The target is a bacterial DUF507 domain-containing protein: MRLNSGQIEDIANRVVRGLAKRGFFDVENADETEALLRQVIAEELRVEDRLNDEVRELMREHMDRIRRADVEYHEMFKVIKARLATEREIIL

The starting binder is a nanobody: QLQLVESGGGLVQAGGSMRLSCAASRNVIFFLVGWHRQAPGKQRELVAKILGERTSYADSVKGRFTISRDNTKNTVYLQMNSLKVEDTAVYYCAADDLVKMKDYWGQGTQVTVSS

Co-folded model of the target and the binder:
């Protein structure tokens, strides 16, 4: 679930505008709040992207052992990812 | 370190049922856990394995054997039904740590199926 910077910007804009319209915070800080939200969203997505890359690399480095296990790649990926996320307290 | 202790083996008549247990010293929810067996003079063979929500079985035991897991007891089971003399073997529990790429094995439990 990867988003490009334009999609992140659009999401942040819609969230800030929506909350301001509903009275949850002051619109005069909307641009700064939008920029901060965009940075937070981008960083959270980078954490998952780095985790996904680490799982792929782990599986690639040990491909012979993984092939001998004869387990569906997608299931193995999910289990390894869940374990690493749990150990590192990453919310997925 | 992960320790595995098999139990539940013994003597059973052909057509009978038996349940093996593999007690782990800690949670194995993220491990690939399997049952293997080795008959005298034969190579060790995979019987059943479980990872996440997925199970798989050797063709020779499909429909007769069921692997399951109880995470609250850190235990993996092998339910064996409709046992045949050719199921006679030492059964080993194995857990594969997919992150550290290390196997852990139990000492085995003897299953003997008499006709």
């Amino acid at each position: 679930m990867r988003l490009n910077s334009g999609q992140i910007e659009d999401i942040a804009n819609r969230v800030v505008r929506g909350l301001a319209k509903r009275g949850f915070f002051d619109v005069e800080n909307a641009d700064e709040t939008e920029a901060l939200l965009r940075q937070v969203i981008a960083e959270e997505l980078r954490v998952e992207d780095r985790l996904n890359d680490e799982v792929r690399e782990l599986m690639r480095e040990h491909m012979d052992r993984i092939r001998r296990a004869d387990v569906e790649y997608h299931e193995m990926f999910k289990v390894i990812k869940a374990r690493l996320a749990t150990e590192r307290e990453i919310i997925l | 370190q992960l320790q595995l202790v098999e139990s539940g083996g013994g003597l059973v008549q052909a057509g009978g049922s038996m349940r093996l247990s593999c007690a782990a010293s800690r949670n194995v929810i993220f491990f690939l856990v399997g049952w293997h067996r080795q008959a005298p003079g034969k190579q060790r063979e995979l019987v059943a394995k479980i990872l996440g929500e997925r199970t798989s079985y050797a063709d020779s035991v499909k429909g007769r054997f069921t692997i399951s897991r109880d995470n609250t007891k850190n235990t993996v089971y092998l339910q064996m039904n409709s046992l045949k003399v050719e199921d006679t073997a030492v059964y080993y529990c194995a857990a594969d740590d997919l992150v550290k790429m290390k196997d852990y094995w139990g000492q085995g439990t003897q299953v003997t199926v008499s006709s």

The site is mostly helical. The target offers nonpolar side chains, including V71, M76, V79 and I80, alongside charged ones such as R65, D70, E75 and R83. Numbering runs sequentially along each chain, without an antibody scheme. All structures and outcomes here are computed, not measured. Each candidate is made from, and compared with, the best design so far, called the parent.

## Leucine at 96

Is complex formation predicted to be favoured or disfavoured by D96L? Favoured, and this candidate becomes the parent. In the binder's CDR3 loop, D96 forms a salt bridge with target R65; leucine packs against that arginine instead, probably using its hydrocarbon stem. Elsewhere, binder K49 gains a salt bridge to target D70, and binder L98 reaches target V79.

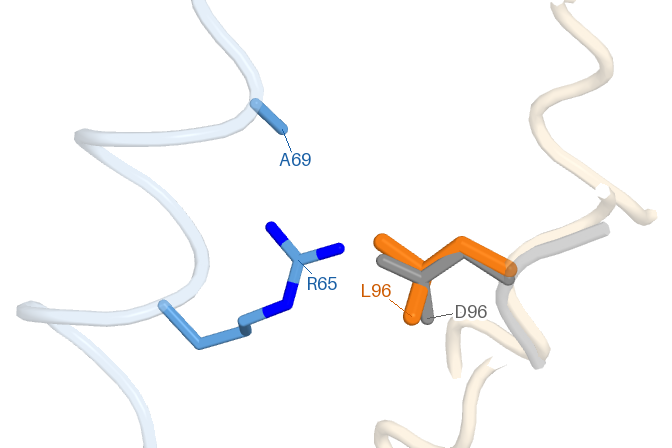
D96L beside target R65 and A69, with the old side chain gray, the new one orange and target residues blue. Only one of the repeated predictions is pictured each time, with dashes for its possible hydrogen bonds; the text counts only contacts that most of the models share.

## Tryptophan at 103

Quick sanity check on D103W: gain, loss, or wash? A predicted loss. CDR3's D103 pairs with target R65, whereas tryptophan finds no lasting partner. Binder L96 and M101 also lose their packing against target R65 and I66, respectively, so the salt bridge may steady the loop.

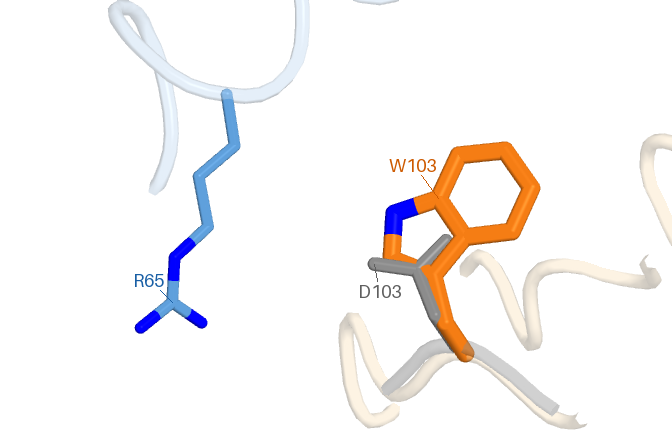
D103W beside target R65.

## Tyrosine at 30, alanine at 96

Does F30Y/L96A confer improved recognition of the target? No, predicted recognition worsens greatly. In CDR1, tyrosine keeps phenylalanine's packing against target V79, A82 and R83, and trades packing on T86 for a hydrogen bond. Alanine, shorter than leucine, hardly reaches target R65. With both replacements made together, we cannot divide the blame.

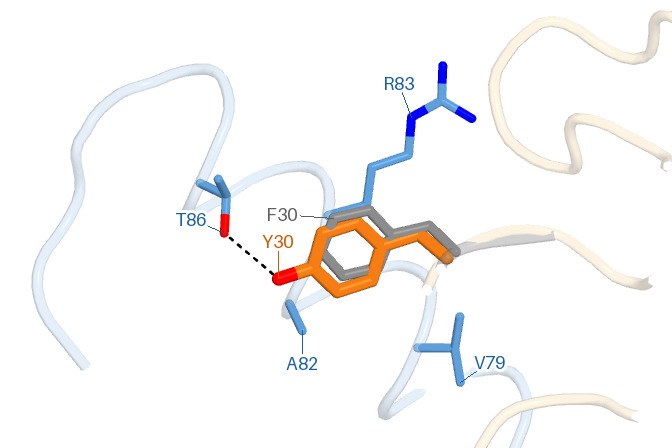
F30Y among target V79, A82, R83 and T86.

## Phenylalanine at 99

Does the prediction favour or disfavour the complex with V99F? It strongly disfavours it. The parent's V99, in CDR3, rests against target L58 and R83. With phenylalanine, the binder cannot be placed reliably, so there are no new contacts to read. Perhaps the ring is too bulky.

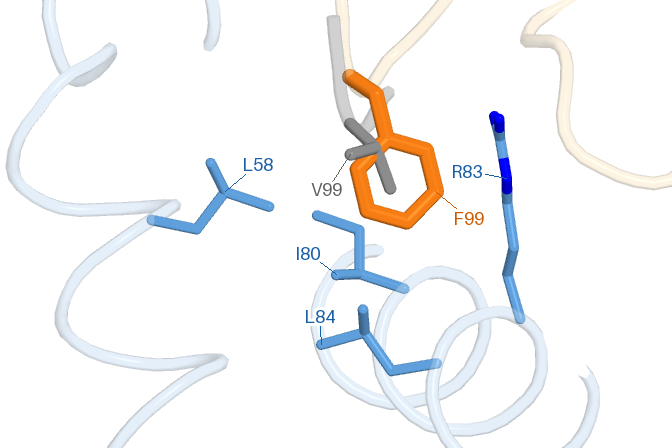
V99F with target L58, I80, R83 and L84.

## Glutamate at 30

Is F30E a gain, a loss, or a wash? A large predicted loss. Binder F30 lies along the target helix from V79 to T86, and the glutamate candidate has no dependable bound arrangement. Although target R83 is positive, this spot seems to call for a broad nonpolar face.

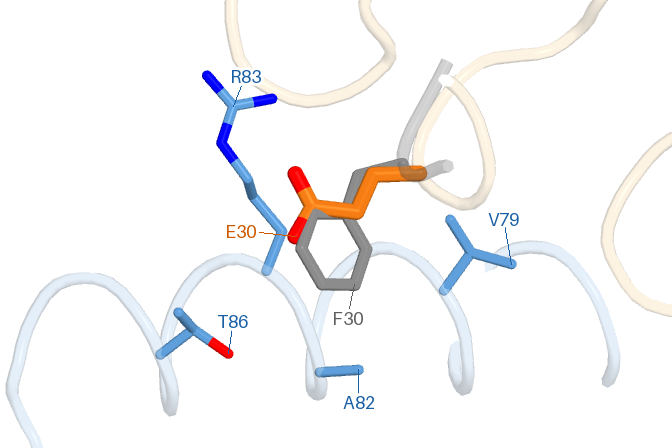
F30E with target V79, A82, R83 and T86.

## Isoleucine at 99

Does V99I improve recognition? No, modelled recognition worsens. Isoleucine keeps valine's contact with target R83 but touches L84 in place of L58, while binder L98 and M101 each lose some packing. Even one extra carbon may be enough to nudge CDR3 out of place.

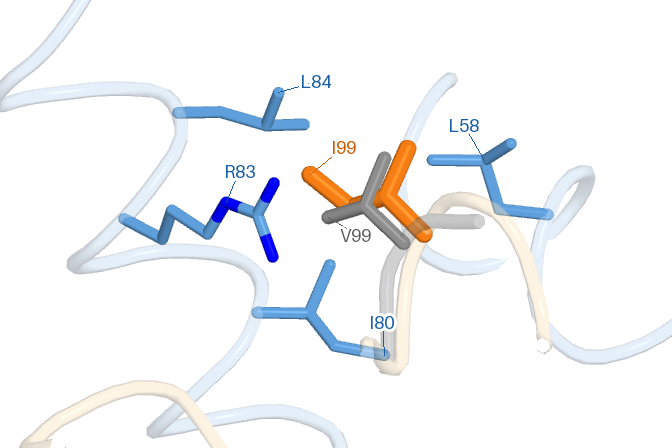
V99I with target L58, I80, R83 and L84.

## Arginine at 103

Is complex formation favoured or disfavoured by D103R? Disfavoured, as computed. The salt bridge to target R65 disappears, and the new arginine, now of like charge, makes no stable contact. As with tryptophan, binder L96 comes away from R65, suggesting that the missing aspartate is the shared problem.

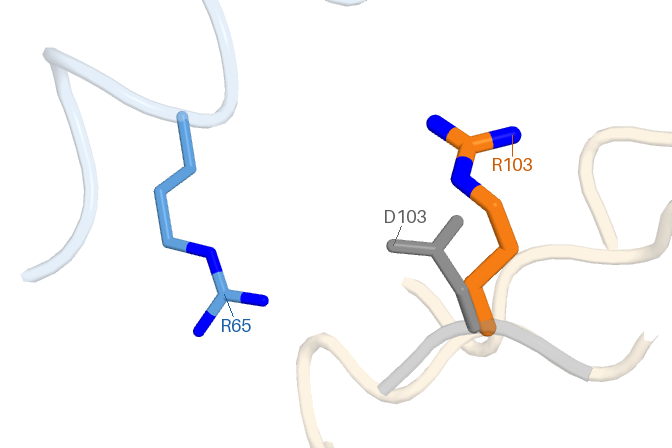
D103R beside target R65.

## Tyrosine at 97

What about D97Y: gain, loss, or wash? A heavy predicted loss. CDR3's D97 forms a salt bridge with target R83, and with tyrosine no trustworthy complex emerges. The lost charge, the added bulk or both could be responsible.

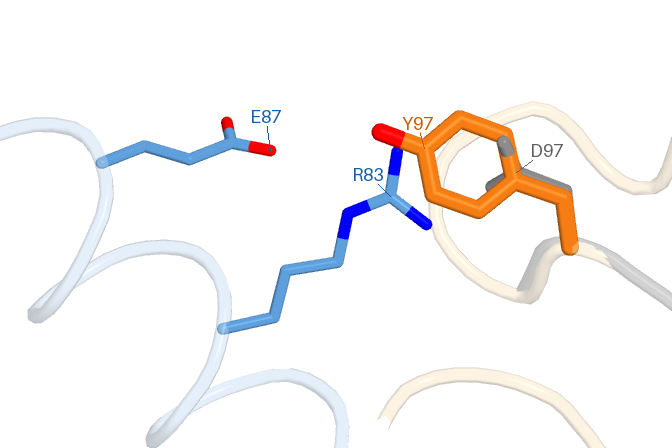
D97Y laid onto the parent's pose, with target R83 and E87.

## Valine at 96

Does L96V help the binder recognise its target? No, predicted recognition falls sharply. Valine only grazes target R65, where leucine packs, and binder L98 loses target V79. Binder M101 gains a backbone hydrogen bond to R65, apparently too little compensation. Being nonpolar seems insufficient without leucine's reach or shape.

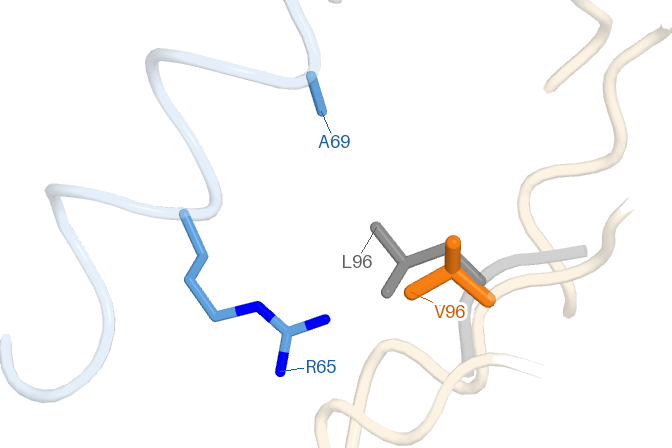
L96V near target R65 and A69.

## Glutamate at 30, histidine at 54

Is the modelled complex favoured or disfavoured by F30E/R54H? Strongly disfavoured. The replacements remove both F30's packing ring and the CDR2 arginine that pairs with target E72, and the binder's placement becomes uncertain. F30E alone already costs a great deal, so we learn little about histidine.

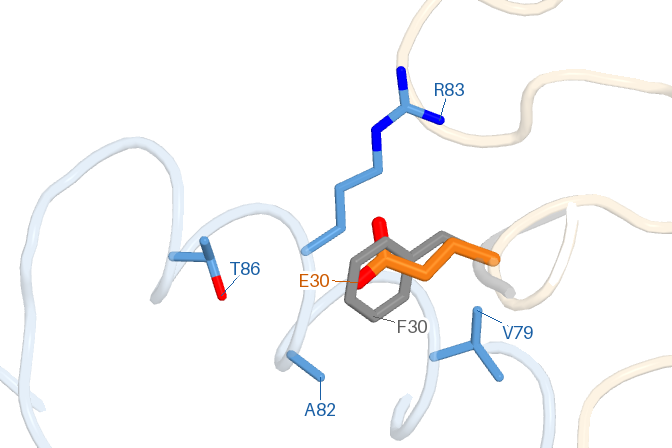
F30E alongside target V79, A82, R83 and T86.

## Glycine at 96

Quick check on L96G: gain, loss, or wash? A computed loss. Glycine has no side chain to replace leucine's packing on target R65, and the changes elsewhere match those with valine. Yet the penalty is smaller than valine's, a difference the contacts do not explain.

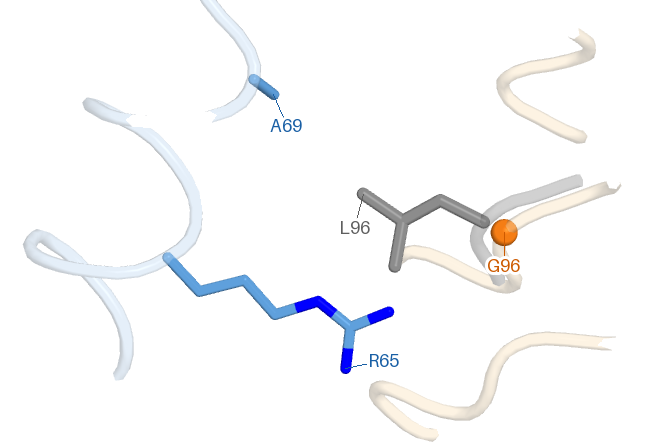
L96G near target R65 and A69.

## Asparagine at 49

Does K49N confer better recognition? No, recognition is predicted to be far worse. K49, in CDR2, hydrogen-bonds to the backbone of target A69 and D70, pairs with D70's charge and leans on V71. The asparagine candidate yields no convincing pose, plausibly because a short, neutral side chain cannot do those jobs.

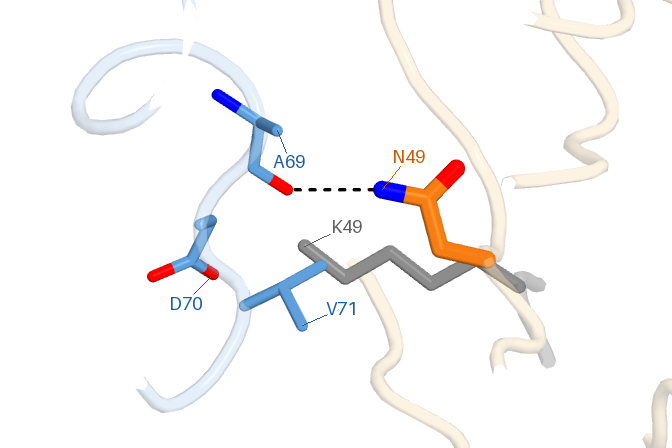
K49N with target A69, D70 and V71.

## Glutamine at 29, serine at 54

Is complex formation favoured or disfavoured by I29Q/R54S? Favoured in the prediction, and both replacements enter the parent. CDR1's I29 only brushes target V79, and glutamine has no persistent contact. Serine at 54 keeps arginine's packing on target E75 but gives up the salt bridge to E72. These contacts do not explain the gain, and neither replacement can take sole credit.

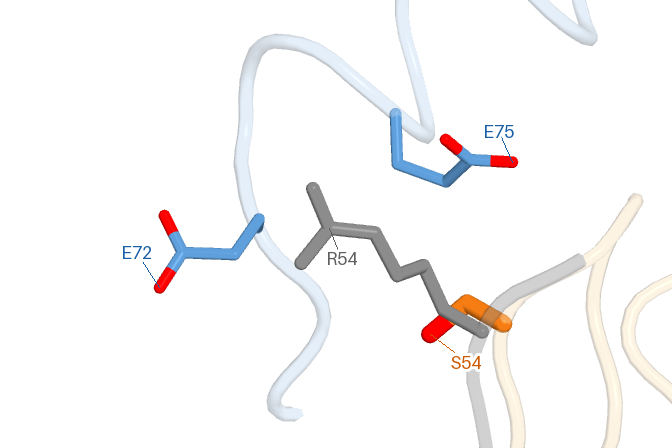
R54S with target E72 and E75.

## Aspartate at 31

Is F31D a gain, a loss, or a wash? A predicted gain, and it is carried forward. In CDR1, F31 scarcely meets target R83, whereas aspartate forms a salt bridge with it. That pairing appears to outweigh two costs: binder R26 comes close to the similarly charged R83, and binder M101 stops packing against target R65.

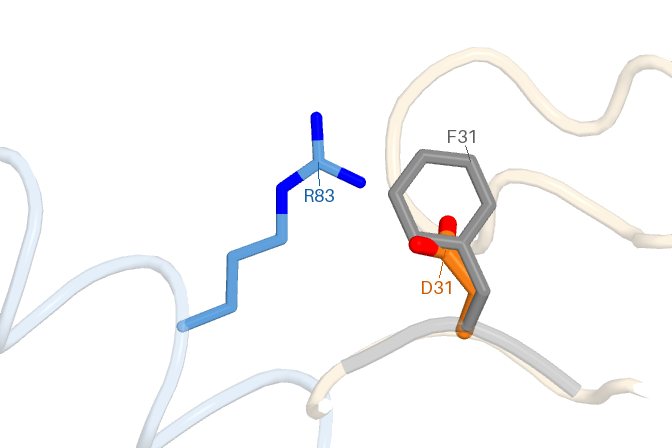
F31D beside target R83.

## Threonine at 30, glutamine at 99

Does F30T/V99Q improve recognition? No, computed recognition worsens greatly. Polar side chains replace F30's ring along the target helix and V99's nonpolar contact with target L58 and R83, leaving no reliable pose. Lost hydrophobic packing is a likely cause, though neither replacement is tested alone.

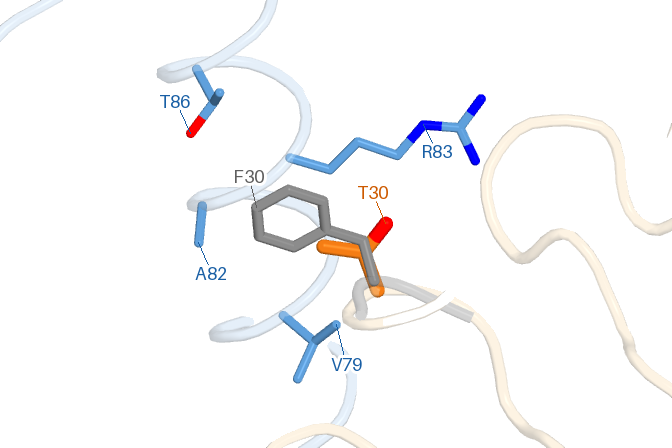
F30T laid onto the parent's pose, with target V79, A82, R83 and T86.

## Threonine at 32

Is complex formation expected to be favoured or disfavoured by L32T? Strongly disfavoured. CDR1's L32 packs against target A69 and V71, while the shorter, more polar threonine merely skims V71. Contacts shift elsewhere too: binder E53 and M101 gain backbone hydrogen bonds, but L96 loses target R65. Leucine may help seat the neighbouring loops.

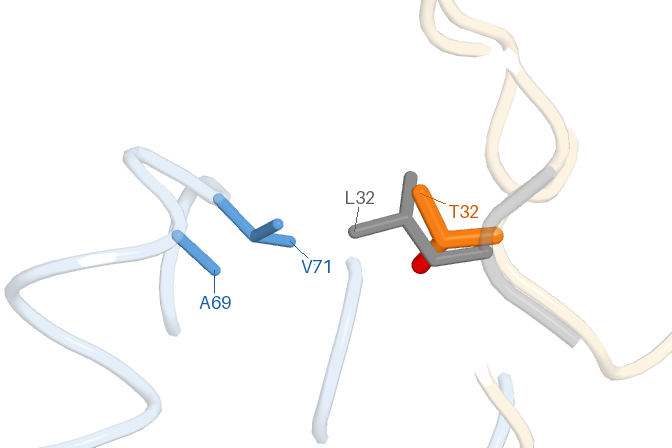
L32T with target A69 and V71.

## What the target asks of a binder

The best design overall carries I29Q/F31D/R54S/D96L: QLQLVESGGGLVQAGGSMRLSCAASRNVQFDLVGWHRQAPGKQRELVAKILGESTSYADSVKGRFTISRDNTKNTVYLQMNSLKVEDTAVYYCAALDLVKMKDYWGQGTQVTVSS

Its predicted binding is far better than the starting binder's, with moderate confidence in the modelled interface.

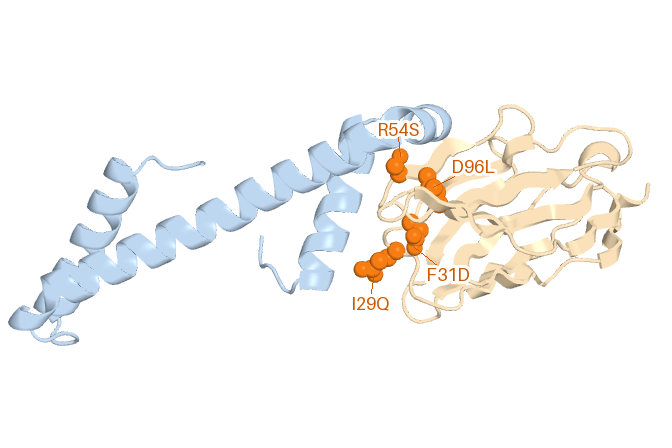
The whole final complex, with the target pale blue, the binder pale orange and side chains that differ from the start as orange spheres.

The predictions favour nonpolar side chains that fit closely: phenylalanine at binder position 30, leucines at 32 and 96, and a compact valine at 99. Binder L51, L98 and M101 add packing, though no candidate varies them. Around these, the predictions favour matched charges, with binder D31 and D97 facing target R83, D103 facing target R65, and K49 facing target D70. Binder Q29 and S54 are supported only as a pair.

They argue against shortening the leucines at 32 and 96, enlarging V99, putting glutamate at 30, or giving up the charges at 49, 97 and 103. Still, a salt bridge is not always the preferred contact: at target R65, the predictions favour one aspartate to meet the charge and a leucine to pack alongside.